# Fitting a minibinder to a charged sheet on an acetyltransferase

How does a small protein grip a surface where hydrophobic side chains lie among acids and bases? It must cover the greasy parts without leaving buried charges unpaired. That is the problem posed by the strands and loops of this site on [ribosomal protein bS18]-alanine N-acetyltransferase from Actinomycetota.

Target sequence: MLEIRPMTHADLDQVLAIEIDLFPIDTWSEELFLGELAEVSISRDVSVAVLDSQIVGYASFRYVGKQGDVNTVAVAKDQQGKGIGTALMDWLESQAVLRNVREIFLEVRSDNDAAMKMYASRGYERIDIRRNYYGNTIDANIMRKRVANV

Starting binder: MLTDLEKFGEEFAKLIQKYGIKLLDDGALVLEDKDGNKAYIRQFDSFVYVAVFDEDGNEVSDKEYKN

Structure prediction before any mutation:
């Protein structure tokens, strides 16, 4: 049974293991994750996805006033294609509504067609490109979703 | 005043474009005037984006200033 819940410090080692496996070039440090956790309920909402008592993904949402950013959304390699990324995005966007965020921005690798299609299906639109953003070789698509009040 | 904040955002966007200034933070530069109105300024490769919200949180304007 898949559960999305707030990340705690106890989850950190498992999250770091996934991060290193997925992003060996531009790996987030332990210090960066600790910084995100320190800002929970101030400017961050941070979650893990748990399946069979194993952490299989995580997300961090940054909010400042009416704008937000998807700082990271990640799913362990062997767990991809199972709707976990969608569940993390559902959680993240529910936090955006709770925080009265009106615009959400994100960056996604230009070669990640699956993620691009998923974001587009959620109402994100590409508004620009940052060249050589990932590892100085892969462009980032900059995407934005306008969030209506509920 | 909201008019002043909108004009500031436009002038700021034009100024950083004129001098080739890069904002190094990928998030928004957030500005607040004395009345609590806010401007959110983001620099993208093709344009500078400026969104202005009044003190009640209603969006007043958003504009793209092409490079």
């Amino acid at each position: 049974m898949l559960e999305i819940r707030p990340m705690t410090h106890a989850d950190l080692d498992q999250v770091l293991a996934i991060e290193i496996d997925l992003f060996p070039i531009d790996t987030w440090s332990e210090e960066l994750f600790l910084g995100e956790l320190a800002e929970v309920s101030i400017s961050r909402d941070v979650s893990v996805a748990v399946l069979d008592s194993q952490i299989v993904g995580y997300a961090s949402f940054r909010y400042v006033g009416k704008q937000g950013d998807v700082n990271t959304v990640a799913v362990a390699k062997d767990q991809q294609g199972k709707g976990i990324g969608t569940a993390l995005m559902d959680w993240l966007e529910s936090q955006a509504v709770l925080r009265n965020v009106r615009e959400i921005f994100l960056e996604v690798r230009s070669d990640n067609d699956a993620a691009m299609k998923m974001y587009a299906s959620r109402g994100y639109e590409r508004i620009d490109i940052r060249r050589n953003y990932y590892g100085n070789t892969i462009d980032a698509n900059i995407m934005r979703k306008r969030v209506a009040n509920v | 005043m909201l008019t002043d904040l909108e004009k500031f955002g436009e002038e700021f966007a034009k100024l950083i474009q004129k001098y080739g200034i890069k904002l190094l933070d990928d998030g928004a530069l957030v500005l607040e005037d004395k009345d609590g109105n806010k401007a959110y300024i983001r620099q993208f490769d093709s344009f500078v984006y400026v969104a202005v919200f009044d003190e009640d949180g209603n969006e007043v304007s958003d504009k793209e200033y092409k490079n």

Every structure and binding effect described here is computed, not measured. Each design edits the binder's parent sequence, meaning the best so far, and is compared with it. Edits carry forward only where stated.

## D26F and D45S

Q: Loop residue D26 hydrogen-bonds to target Y133, while loop residue D45 touches target R130 and makes a backbone hydrogen bond with target D128. What if both acids go?

A: The design is predicted to bind far more weakly. F26 lies against target D69, and S45 keeps the backbone bond but loses target R130. Losing negative charge near arginines may hurt, as may covering an acid with a ring.

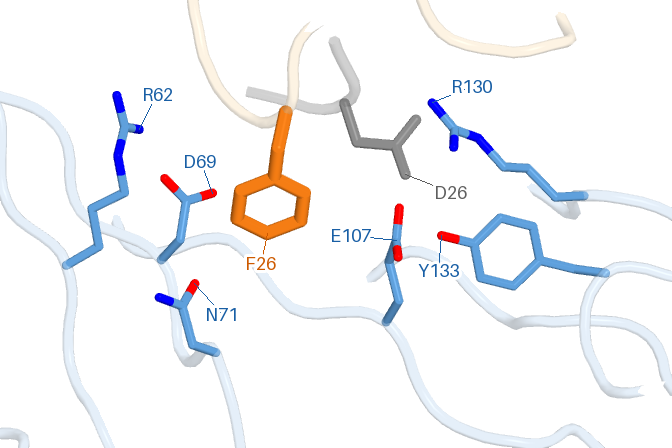
D26F near target R62, D69 and Y133, with the old side chain gray, the new one orange and target residues blue. Here and below, any dashes link polar atoms that lie close in one sampled model; the text follows the consensus of the predictions, so the two can differ.

## A28I and F44V

Q: Loop residue A28 grazes target Q67, and F44, on strand 2, covers target F105, I127, D128 and I142. How do branched side chains fare?

A: Much weaker binding is predicted, with no reliable placement of the binder. Valine may be too small for the hydrophobic patch, or isoleucine may crowd the loop.

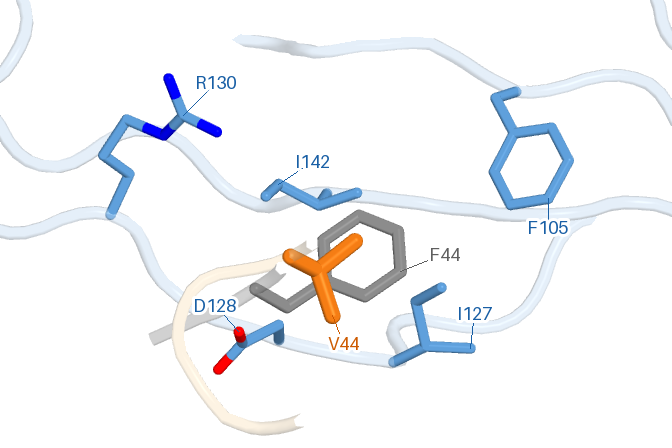
F44V beside target F105, I127 and I142.

## Y49L and F53Y

Q: On strand 3, Y49 hydrogen-bonds to target E103 and touches target F105, while F53 rests on target K66 and R102. What follows from editing both?

A: Predicted binding is about the same. L49 keeps only target F105, while Y53 takes up a hydrogen bond to target E103. A loss and a gain may cancel.

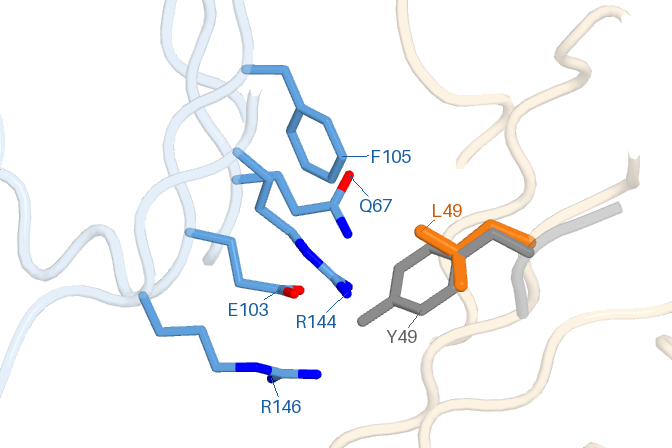
Y49L beside target E103 and F105.

## G27Q and Y40W

Q: Loop residue G27 brushes target R62. Y40, on strand 2, lies along target G65, K66 and Q67, hydrogen-bonding to the K66 backbone. What does extra bulk do?

A: This design is predicted to bind far more weakly, and its position is uncertain. Tryptophan may fit the target loop poorly, though glutamine could also be responsible.

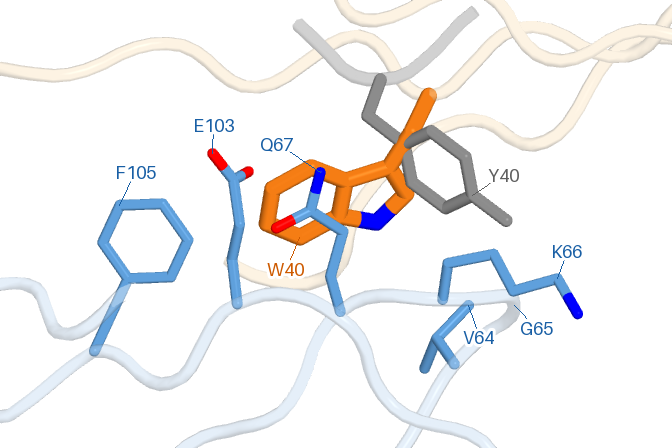
Y40W beside target G65, K66 and Q67.

## A28Q and Y40L

Q: A28 sits near target Q67, and Y40 lines target G65 through Q67. What happens with glutamine and leucine?

A: Predicted binding is much weaker, and no dependable complex emerges. Leucine, like tryptophan, lacks tyrosine's hydroxyl, a plausible cost that cannot be separated from A28Q.

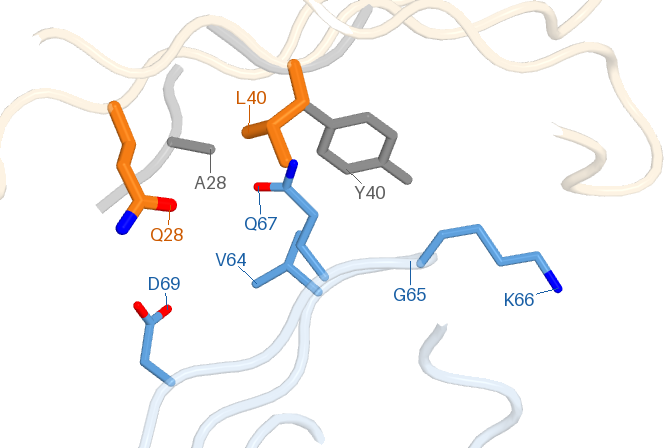
Y40L and A28Q, laid onto the earlier design's pose, near target V64, K66 and Q67.

## G27M and D45P

Q: G27 scarcely reaches target R62, and D45 meets target D128 and R130. How do these loops take methionine and proline?

A: The design is predicted to bind more tightly and becomes the parent sequence. M27 rests against target R62 and V64. P45 gives up the backbone hydrogen bond but nestles against target D128, R130 and I142. Added packing or a stiffer loop may explain the gain.

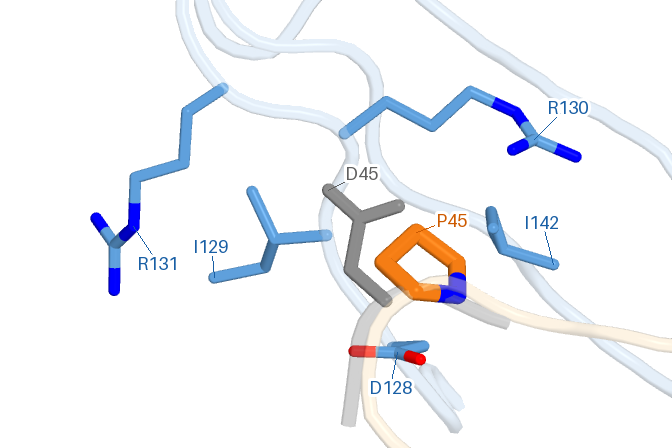
D45P beside target D128, R130 and I142.

## Y49L and N58K

Q: Y49 now hydrogen-bonds to target E103 and R144, while loop residue N58 skims target R102. What do leucine and lysine change?

A: Weaker binding is predicted. L49 touches only target F105, and K58 finds no lasting partner. The lost tyrosine hydrogen bonds are a likely cause.

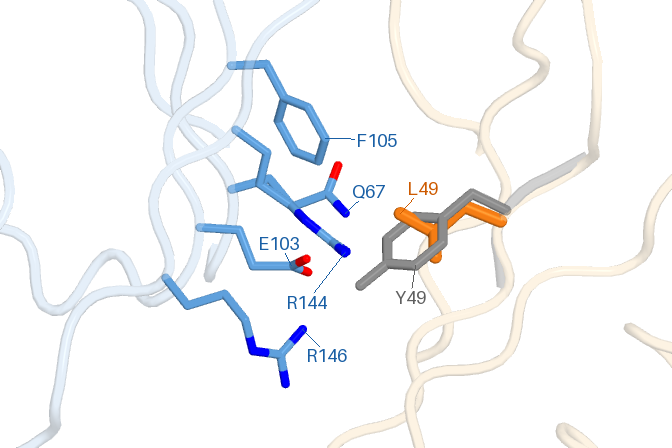
Y49L beside target E103, F105 and R144.

## F44R and F53Q

Q: F44 covers the patch around target I127, and F53 leans on target K66 and R102. What if both become polar?

A: The binder is predicted to bind far more weakly, and it shifts position. R44 pairs with target D69 but leaves target I127 and I142, while Q53 makes little contact. Lost hydrophobic packing probably outweighs the new salt bridge.

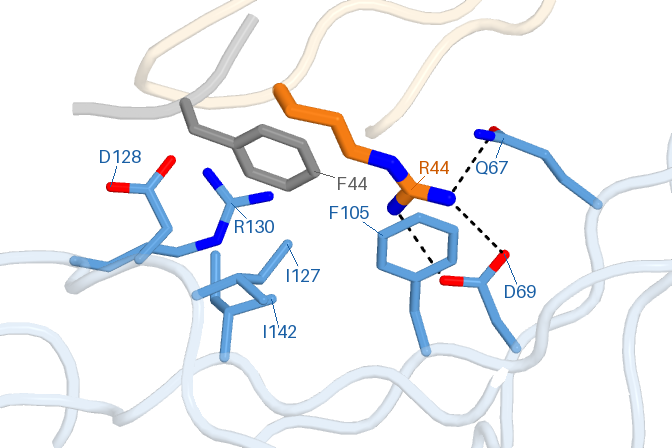
F44R among target D69, F105, I127 and I142.

## G57D

Q: Loop residue G57 makes a backbone hydrogen bond with target R102. What does an acid do here?

A: Predicted binding is essentially unchanged. D57 keeps that bond and adds a salt bridge to target K66, perhaps too exposed to water to contribute much.

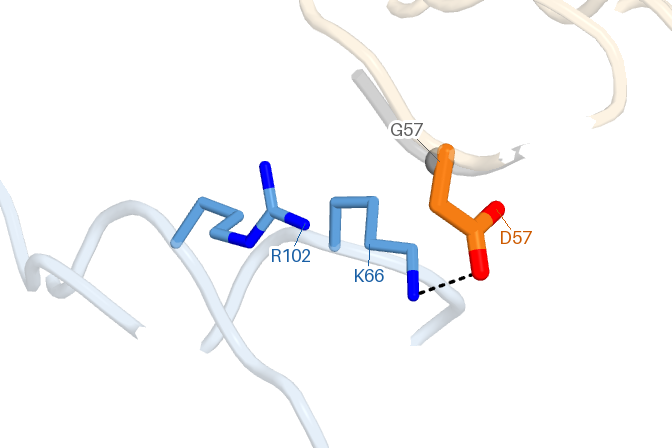
G57D beside target K66 and R102.

## R42V and D62F

Q: R42, on strand 2, pairs with target D69 and touches target Q67 and F105. Binder D62, on strand 4, pairs with target R146. Can hydrophobic residues substitute?

A: The prediction is much weaker binding, without a trustworthy arrangement of the chains. Removing the salt bridges probably leaves target charges unsatisfied.

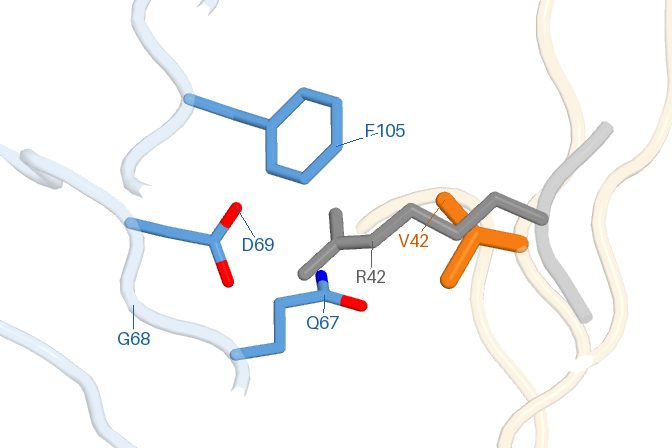
R42V beside target Q67, D69 and F105.

## D26N

Q: In this parent sequence, D26 forms a salt bridge with target R62. Does its charge matter?

A: The design is predicted to bind about as tightly. N26 hydrogen-bonds to target R130 instead, suggesting that a neutral polar group suffices.

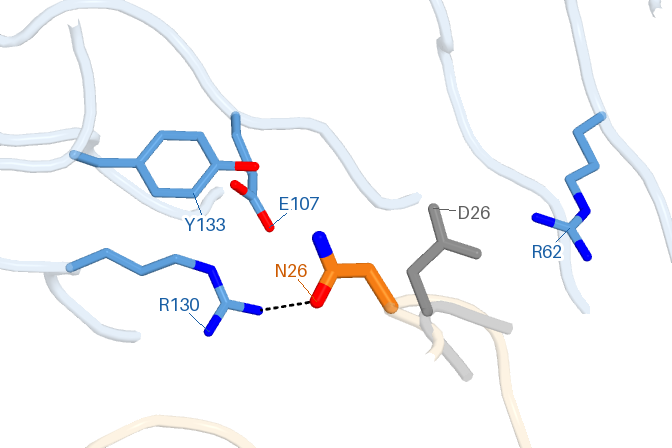
D26N near target R62 and R130.

## F47H and F53E

Q: On strand 3, F47 covers target I127 and D128, and F53 meets target K66 and R102. How do polar replacements fare?

A: The design is predicted to bind more weakly. H47 hydrogen-bonds to target D128 but loses I127, while E53 touches target K66 without forming a salt bridge. Reduced packing may be the cost.

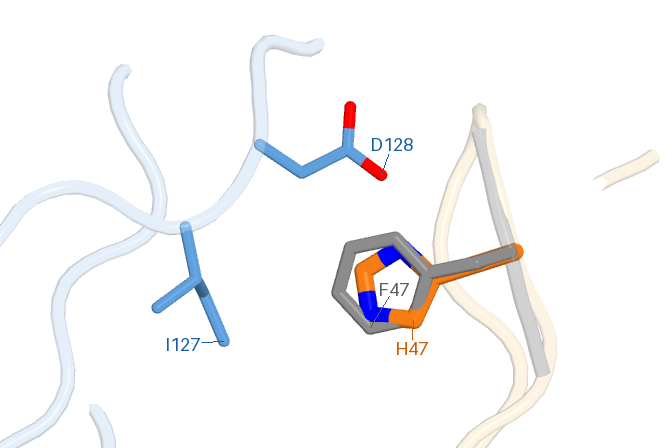
F47H beside target I127 and D128.

## R42H

Q: R42 contacts target Q67, D69 and F105. Can histidine stand in?

A: Far weaker binding is predicted. H42 still reaches target Q67 and F105, but the salt bridge to target D69 disappears. Arginine's length and charge therefore appear important.

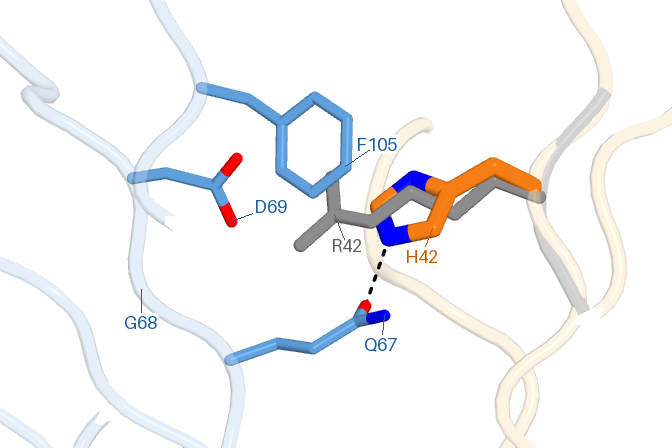
R42H beside target Q67, D69 and F105.

## Y49A and E59N

Q: Y49 engages target E103, F105 and R144, while loop residue E59 grazes target R102 and R146. What do smaller residues do?

A: This design is predicted to bind more weakly. Neither new residue holds a contact, and binder R42 loses target Q67. Removing tyrosine is the likelier cause, given its larger footprint.

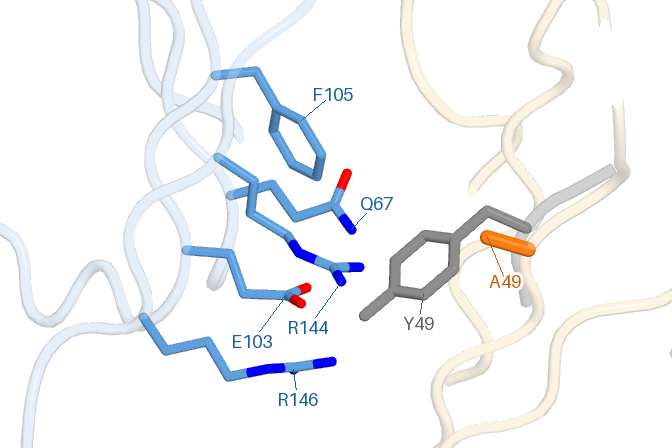
Y49A near target E103, F105 and R144.

## Y49L and G57E

Q: Y49 hydrogen-bonds to target E103 and R144, and G57 to target R102. How do leucine and glutamate combine?

A: Predicted binding weakens. E57 forms a salt bridge with target K66 and a hydrogen bond with target N100, but L49 retains only target F105. The additions apparently cannot replace the lost bonds.

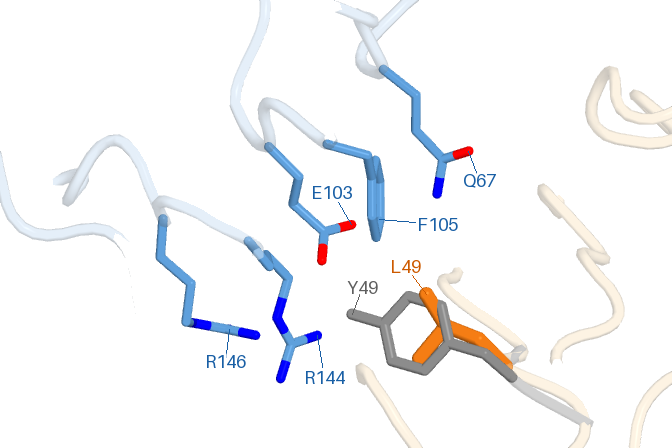
Y49L near target E103, F105 and R144.

## Y49N

Q: Y49 offers a ring to target F105 and hydrogen bonds to target E103 and R144. Is a small polar residue enough?

A: The binder is predicted to bind more weakly. N49 only brushes target Q67 and E103. This lone edit suggests that the position needs tyrosine's reach and ring, beyond mere polarity.

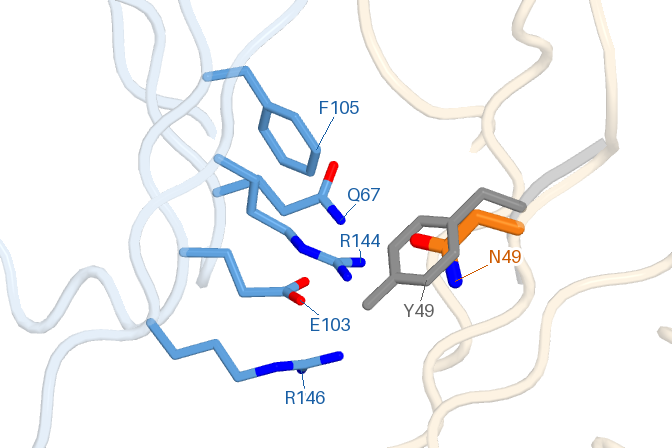
Y49N near target Q67, E103 and F105.

## F53Y

Q: F53 rests on target K66 and R102. What does adding only a hydroxyl do?

A: Tighter binding is predicted, and F53Y joins the parent sequence. Y53 preserves the packing and hydrogen-bonds to target E103, the probable benefit. This may be what offsets Y49L when the two are paired.

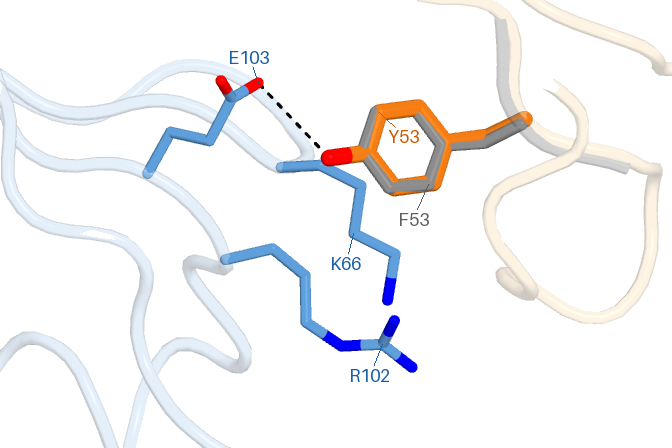
F53Y beside target K66, R102 and E103.

## A28P and G57D

Q: A28 lightly touches target Q67, and G57 now only skims target K66 and R102. What do proline and aspartate do together?

A: The design is predicted to bind more tightly, and both edits are kept. P28 settles against target V64 and Q67, while D57 pairs with target K66 and makes a backbone hydrogen bond with target R102. Binder M27 trades packing on target R62 for a backbone hydrogen bond. Since G57D alone makes little difference in an earlier parent sequence, proline or the combination may be responsible.

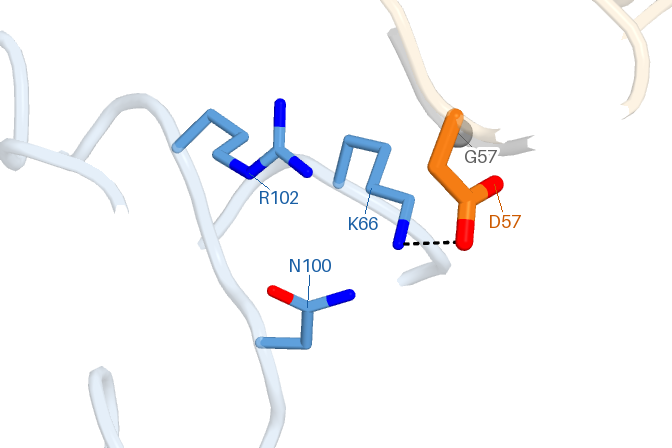
G57D near target K66, N100 and R102.

## G27M, A28P, D45P, F53Y and G57D together

The best design overall carries these edits and is predicted to bind far more tightly than the start, with a confidently modelled interface.

Final binder: MLTDLEKFGEEFAKLIQKYGIKLLDDMPLVLEDKDGNKAYIRQFPSFVYVAVYDEDDNEVSDKEYKN

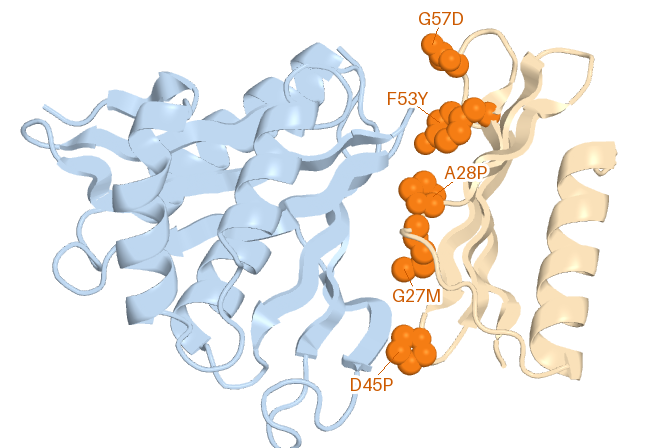
The final complex, with the target pale blue, the binder pale orange and side chains that differ from the start as orange spheres.

## What this target wants

The predictions favor an aromatic core on the binder's strands: F44 and F47 over the patch around target I127, Y49 spanning target E103, F105 and R144, and Y40 along target G65 through Q67. Beside it, they favor the long, positive R42 reaching target D69. Single edits support R42 and Y49, whereas the evidence for the others comes from paired edits.

They also favor tyrosine at binder position 53, against target K66 and R102, although its hydrogen bond to target E103 does not persist in the final model. In the binder's loops, they favor prolines at 28 and 45, accompanied by M27 and D57, and accept either aspartate or asparagine at 26.

The predictions argue against shortening binder R42, shrinking the core aromatics or trading them for polar groups. A new salt bridge at the rim does not by itself ensure tighter predicted binding.